Editing a minibinder against a DjlA domain protein

The target was a co-chaperone DjlA N-terminal domain-containing protein from Roseateles, or possibly one domain of it: MRSYAVNSPEAVNRLLALAALADGHVSKVELEALEAAGAEATGAPGAVMRGVLHGLCEDLMMADPLHWDGIIRLDSETLGTLFDEVQDPELRMSALRLGLRVAHADQHLHEAESQLLLDAMSRWGMLDQEPSPAKS

The starting binder was an 86-residue minibinder: PSEEFRQLVRRKLSEFLAAPSPESQQETVDYFETLSPAEQAEFRKITKRRIEATGSTRHRILGVELLVALVGVWMKQQLARERAAQ

This is the structural model for those sequences.
Amino acid sequence: MRSYAVNSPEAVNRLLALAALADGHVSKVELEALEAAGAEATGAPGAVMRGVLHGLCEDLMMADPLHWDGIIRLDSETLGTLFDEVQDPELRMSALRLGLRVAHADQHLHEAESQLLLDAMSRWGMLDQEPSPAKS
Amino acid sequence: PSEEFRQLVRRKLSEFLAAPSPESQQETVDYFETLSPAEQAEFRKITKRRIEATGSTRHRILGVELLVALVGVWMKQQLARERAAQ
């Protein structure tokens, strides 16, 4: 799995792509929603999402070339690394909101997509956050 | 937060899951928005526990949708508080 710079458009677009591809099925509607979501989240052109999708497919092929079926299978350590590449609070919130929207693009949220969003919120400390700190 | 508050939250979540709609989700989110940061933290924890404990795929999905909305409200308020403190 290649590395992207922290808070880069590529890192954010990859999380959105995982939300759309979590069940291994990609429709034309999901691809259109995905490119729009990536542009909204990052301000980067839609070509960034297409490059991210190609890179993700390459990375998954290199990890398991004999089981090339398009289904994304990432262990929790690898997923944690991808979540950590997005650290800015506003980008994190955009990724969750737009990931949910992309996952709903075909009018169905599936258990795999729901689990990905839950894992992101857990990794980012959004579910057991202590009261607002008085100081840094 | 009090045990009475935790029981209220569990009841609100059960009511939402029993009759889910965009309107009932928004009613739950609106209530959440009125809560203190400590109460919001407890609400998110209880919601996470409900999602993890349910055997219902439908309730898990609805719970995650709700939780994303709650986190969104909390994050907006957290960012506004941080901006005001500067």

The site was a largely hydrophobic stretch of target helices and loops, including M93, L100, L109, L117, M121, M126 and L127, flanked by acidic E90, E111 and D128. Binder helix 4 lay along it, with salt bridges from R60 to target E111 and from R83 to target E90, while helix 3 met the loop from M126 to D128. Throughout, residues numbered 89 or higher are the target's and the rest are the binder's. All structures and binding outcomes were computed, and none was tested by experiment. Each mutant was made from and compared with the parent sequence, meaning the best design up to that point.

The first mutant was V64F+Q78K+L79V. V64 had packed against target S114 and L117 and L79 against E90, while Q78 had no consistent partner. Predicted binding was unchanged, and the edits were dropped. F64 also reached L100, L118 and M121, K78 met E130, and V79 lost contact. The binder shifted and lost its hydrogen bonds to E111 and H104, which may have offset the added packing.

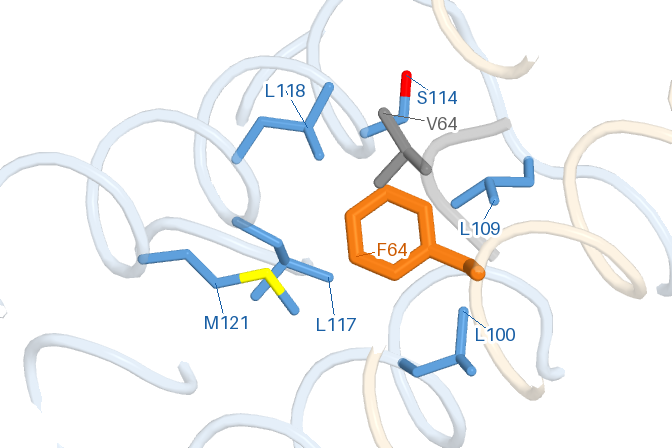
V64F near target L100, L117, L118 and M121, with the old side chain gray, the new one orange and target residues blue. The close-ups each come from a single predicted structure, whose polar contacts are dashed; the discussion ignores those that don't recur across predictions.

Next came A41L+R60K+E82R. A41, in helix 3, had only grazed target L127 and Q129, R60 had paired with E111, and E82 had no regular partner. Predicted binding improved, and this became the parent sequence. L41 lay against D128, Q129 and E130, K60 kept the salt bridge, and R82 brushed P89. Better coverage of the loop by leucine was a plausible cause, though no edit was tested alone.

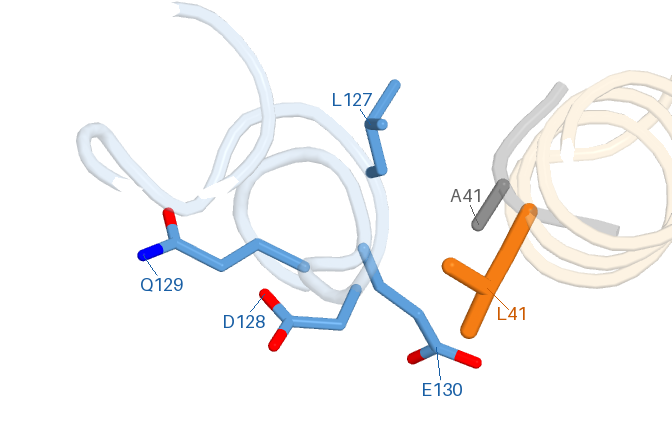
A41L beside the target loop from L127 to E130.

In V68Y+R82Y, the valine had sat mid-helix against target L96, L100 and M121, and the arginine had skimmed P89. Predicted binding was greatly reduced, so the parent sequence stayed. The mutant could not be placed reliably on the target. Tyrosine was probably too bulky for the hydrophobic space around position 68.

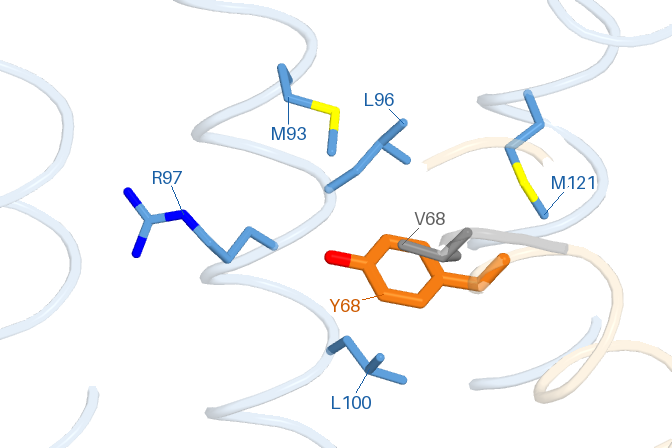
V68Y among target L96, L100 and M121.

E65M+Q78W changed two helix 4 positions. E65 had sat against target L100, H104 and L109, hydrogen bonding to H104, and Q78 had come to touch P131. The pair improved predicted binding and was carried forward. M65 rested on L109 without the hydrogen bond, and W78 spanned P89 and P131. Taking a charge away from leucines could have helped, as could laying a ring against prolines.

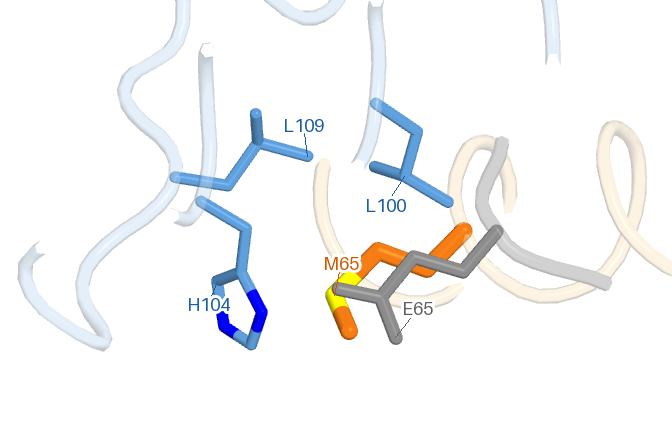
E65M near target L100, H104 and L109.

G72L added a side chain where helix 4 had made only faint contact with target M93. Predicted binding was improved, and the edit joined the parent sequence. L72 pressed against M93 and R97, likely filling space that glycine had left empty. The gain came even though K45 and K48 lost their contacts with D128.

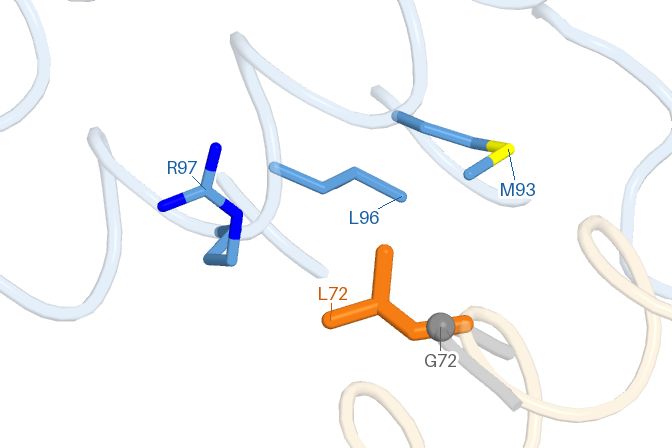
G72L next to target M93, L96 and R97.

T57K+G63L+M65Q followed, all in helix 4. T57 had hydrogen bonded to target E111, G63 had no partner, and M65 had lain against H104 and L109. Predicted binding held level, and the edits were not kept. K57 formed a salt bridge with E111, L63 stayed off the target, and Q65 touched its neighbors only lightly. Tolerance of glutamine suggested that being uncharged mattered more at position 65 than close packing.

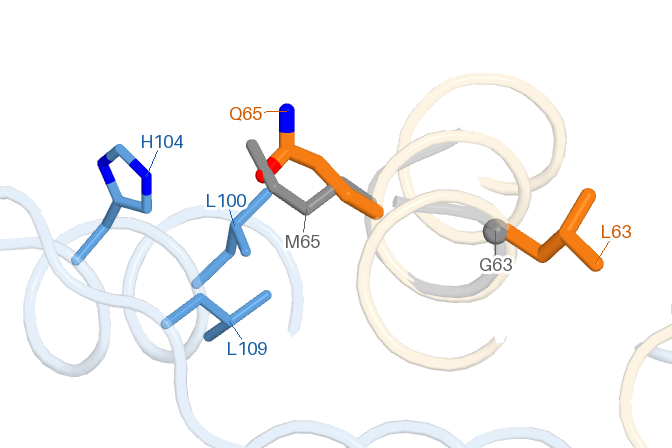
M65Q and G63L with target L100, H104 and L109.

T28I+W78Q altered a helix 2 residue outside the interface and reverted the tryptophan that had covered target P89 and P131. With predicted binding unchanged, the parent sequence stood. I28 found no partner, and Q78 retained only P131. This pointed to E65M as the likelier source of the earlier gain from E65M+Q78W.

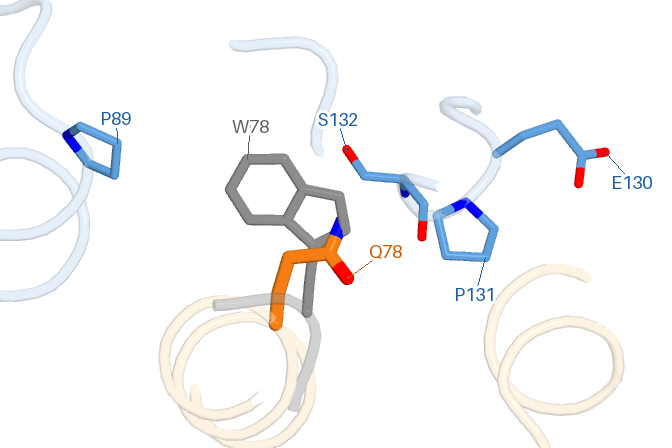
W78Q near target P89, E130 and P131.

T57N replaced the threonine that had hydrogen bonded to target E111. It made no real difference to predicted binding and was set aside. N57 still touched E111 but lacked the hydrogen bond, so that bond appeared to contribute little.

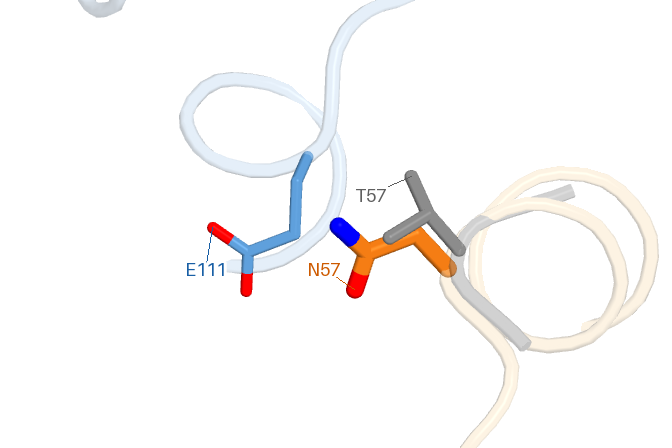
T57N beside target E111.

L67Y+L72I+W74V edited the middle of helix 4. L67 had contacted target M121 and L127, L72 had met M93 and R97, and W74 had covered M126, E130 and P131. Predicted binding fell sharply, and the mutant was discarded. Y67 and I72 kept the same partners, with Y67 adding a hydrogen bond to the L127 backbone, but V74 scarcely reached P131. Lost coverage of the loop was one likely cause, though a poorer fit at 67 or 72 was also possible.

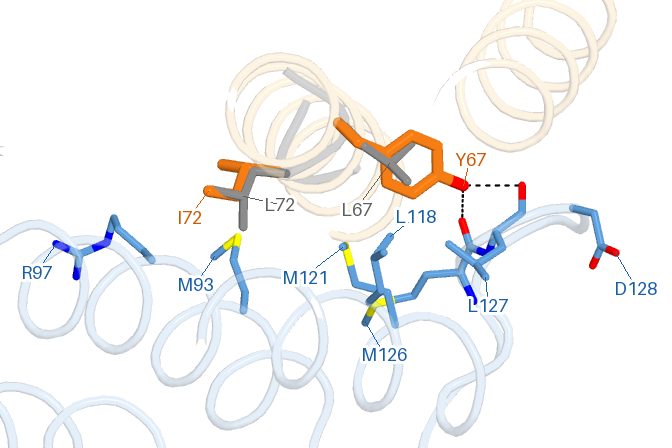
L67Y and L72I with target M93, R97, M121 and L127.

K76Y changed a helix 4 lysine that had grazed target M93. Predicted binding was unchanged, and lysine was retained. Y76 made the same glancing contact, suggesting that the position lay too near the rim for a ring to add much.

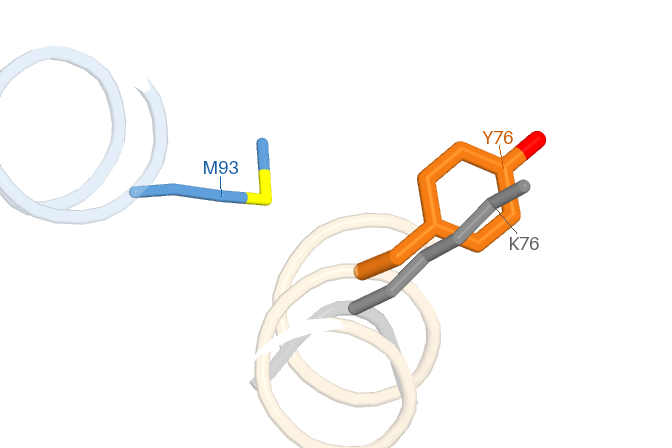
K76Y near target M93.

R82L, toward the end of helix 4, removed an arginine that had brushed target P89. The edit left predicted binding where it was and was not adopted. L82 only skimmed A134, as might be expected of a peripheral position.

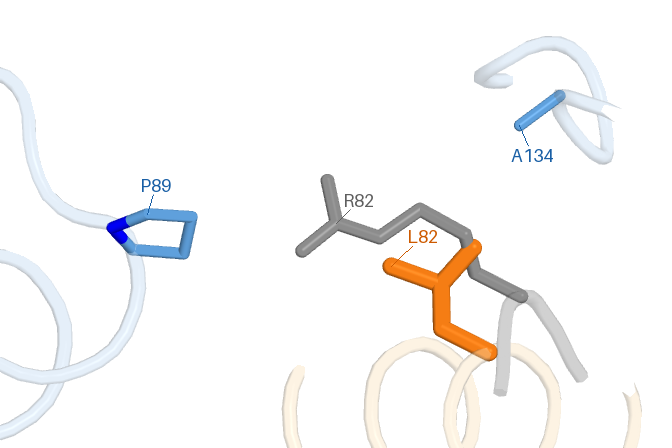
R82L with target P89 and A134.

The next mutant was L67Y+V71Q+W78F. L67 had lain on target M121 and L127, V71 on M121 and M126, and W78 on P89 and P131. A large reduction in predicted binding ruled it out. No dependable bound arrangement emerged, so new contacts could not be read. A polar glutamine between two methionines was a plausible cause, but L67Y had now appeared in two steep losses and was also suspect.

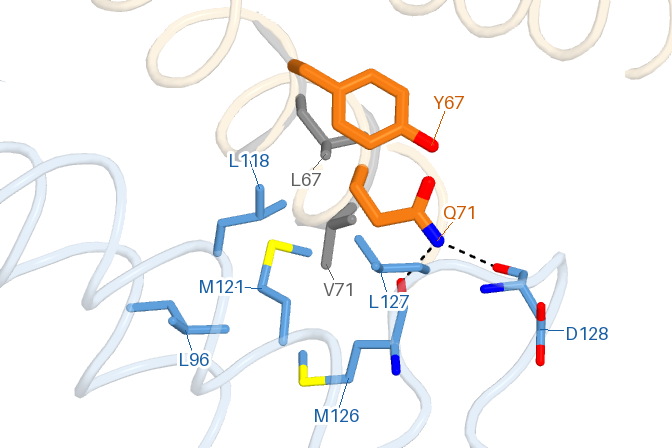
V71Q and L67Y near target M121, M126 and L127.

R44Y+I61V+L79F spanned both interface helices. R44 had hydrogen bonded to the backbone of target M126 and D128, I61 had rested on L109, H110 and E111, and L79 on P89 and M93. Predicted binding dropped steeply, and the edits were rejected. The binder's placement was too uncertain to assign contacts. Lost hydrogen bonds, thinner packing at 61 or crowding at 79 could each have contributed.

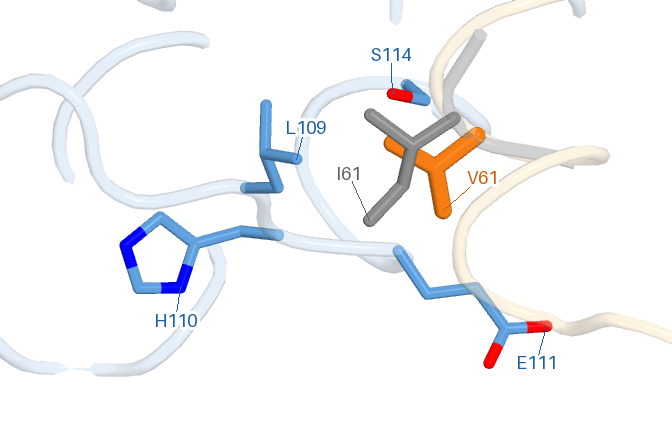
I61V beside target L109, H110 and E111.

In L41E+I51R+L72V, L41 had lain against target D128 and Q129, I51 in helix 3 had grazed L118, and L72 had met M93 and R97. Predicted binding was strongly reduced, leaving the parent sequence in place. There was no trustworthy model of the complex. Glutamate may have been repelled by D128, arginine may have suited L118 poorly, and valine may have been too short to replace leucine.

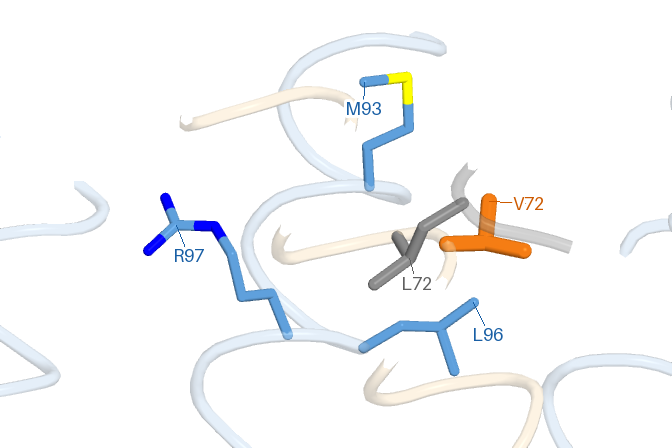
L72V near target M93, L96 and R97, with the mutant overlaid on the earlier design's pose.

R44N+R82Q replaced the arginine that had bonded to the backbone of target M126 and D128, along with the one near P89. This reduced predicted binding and was not kept. N44 only brushed M126 and L127, and Q82 grazed P133. Since position 82 had tolerated leucine, the likelier cause was that the shorter asparagine gave up the hold on the loop with nothing there to replace it.

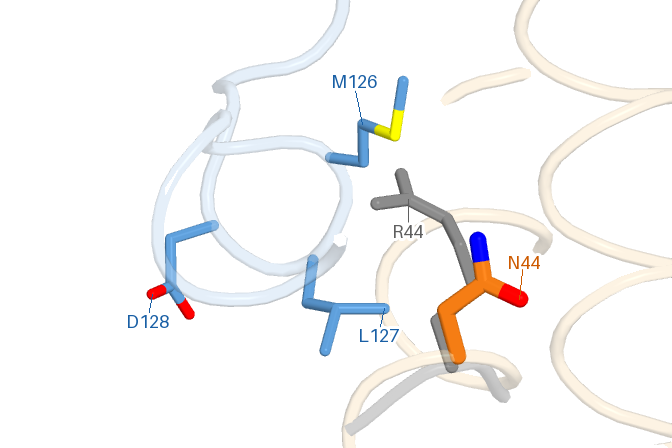
R44N beside target M126, L127 and D128.

R44K+V71S+L72A came next. R44 had held the same loop backbone, V71 had contacted target M121 and M126, and L72 had lain on M93 and R97. The mutant was dropped after a large fall in predicted binding. K44 kept only the bond to M126, S71 hardly reached the methionines, and A72 still touched M93 and R97. Loss of hydrophobic bulk at the center of helix 4 seemed the main cost, although the edits were not separated.

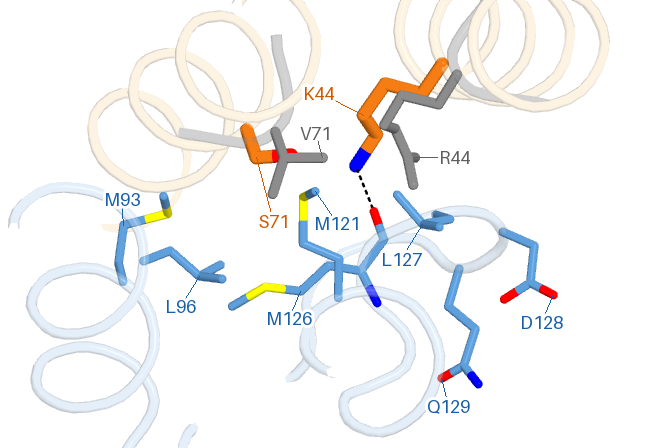
V71S and R44K with target M121, M126 and D128.

V68W+L72Y+K76L ran along one face of helix 4. V68 had sat against target L100, L117 and M121, L72 against M93 and R97, and K76 lightly against M93. Predicted binding was much reduced, and none of the edits was retained. W68 contacted L96, R97, L100 and M121 and hydrogen bonded to the L96 backbone, Y72 kept both partners, and L76 settled on M93. These contacts did not explain the loss, but as with V68Y, a large ring at 68 may have kept the helix from seating well.

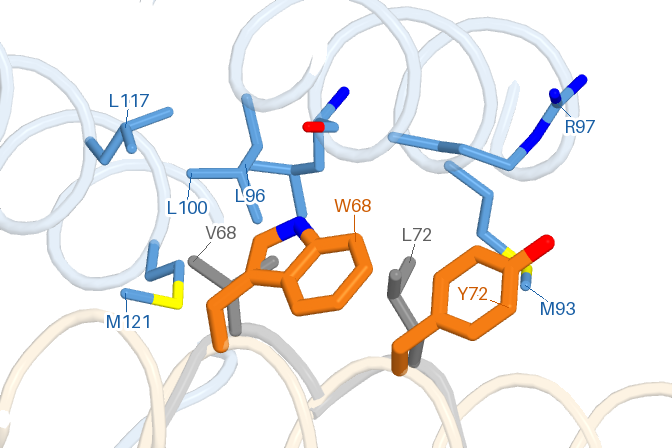
V68W and L72Y among target M93, L96, R97, L100 and M121.

R44E+K48Y edited helix 3, where R44 had bonded to the loop backbone and K48 had leaned on target L127. Predicted binding was unchanged, as was the parent sequence. E44 lost the hydrogen bonds but lay against L127, Y48 covered L118 and L127, and I51 and V64 also gained contact with L118. The added packing may have supplied the compensation that the R44N mutant lacked.

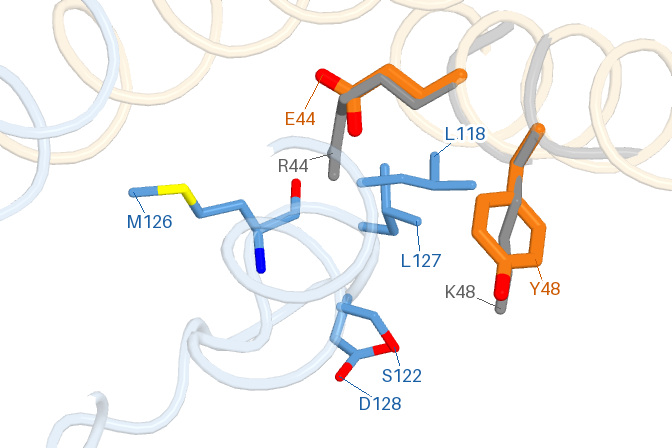
R44E and K48Y near target L118, M126, L127 and D128.

In K60M+R82E+R83H, K60 had formed a salt bridge with target E111 and a hydrogen bond with Q115, R82 had grazed P89, and R83 had paired with E90. Predicted binding stayed about the same, and the edits were left out. M60 lay against E111, S114 and Q115, while E82 and H83 had no lasting partners. Both salt bridges thus seemed dispensable, perhaps because charge pairs at the edge of an interface compete with water.

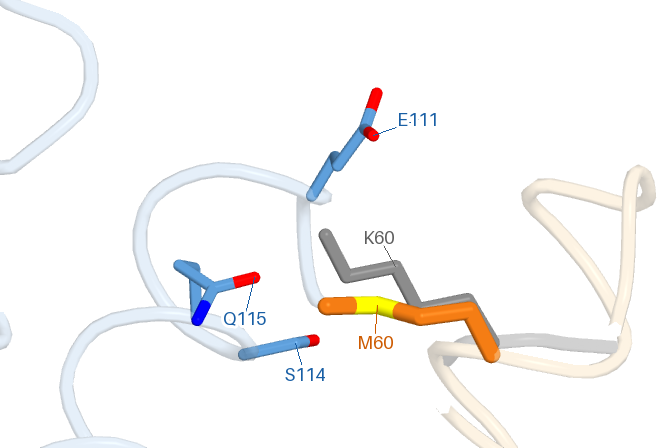
K60M beside target E111, S114 and Q115.

The best design was A41L+R60K+E65M+G72L+Q78W+E82R, with a confidently modelled interface and predicted binding greatly improved over the start: PSEEFRQLVRRKLSEFLAAPSPESQQETVDYFETLSPAEQLEFRKITKRRIEATGSTRHKILGVMLLVALVLVWMKQWLARRRAAQ

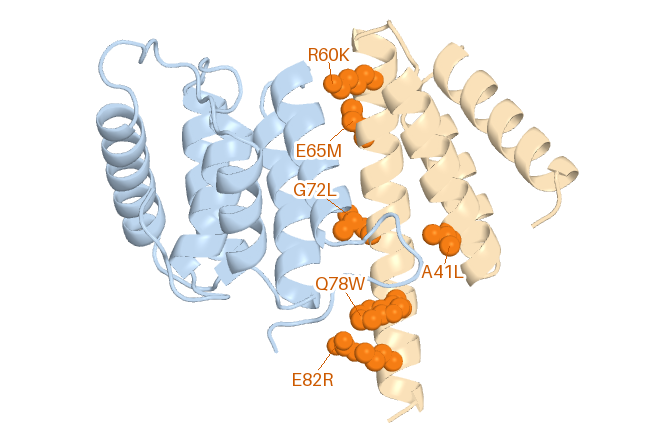
The final complex, with the target pale blue, the binder pale orange and side chains that differ from the start as orange spheres.

Against this target, the predictions favored a helix with a mostly aliphatic face, here I61, V64, L67, V68, V71, L72 and M75, laid along the target's leucines and methionines. Leucine at 72, against M93 and R97, was the only edit that improved predicted binding on its own. Evidence from combined edits favored a small hydrophobic residue at 68, a nonpolar one at 71 and an uncharged one at 65. The target loop from M126 to P131 appeared best covered by leucine at 41, tryptophan at 74 and arginine at 44, though extra packing from position 48 seemed able to stand in for the arginine's hydrogen bonds.

The predictions disfavored mutants with aromatic rings at 67 or 68, polar residues at 71, smaller side chains at 72 or 74, or an acid at 41 beside D128, although each of these came with other edits. Positions 57, 60, 76, 78, 82 and 83 tolerated substitution, suggesting that a close hydrophobic fit at the center mattered more to predicted binding than the salt bridges at either end.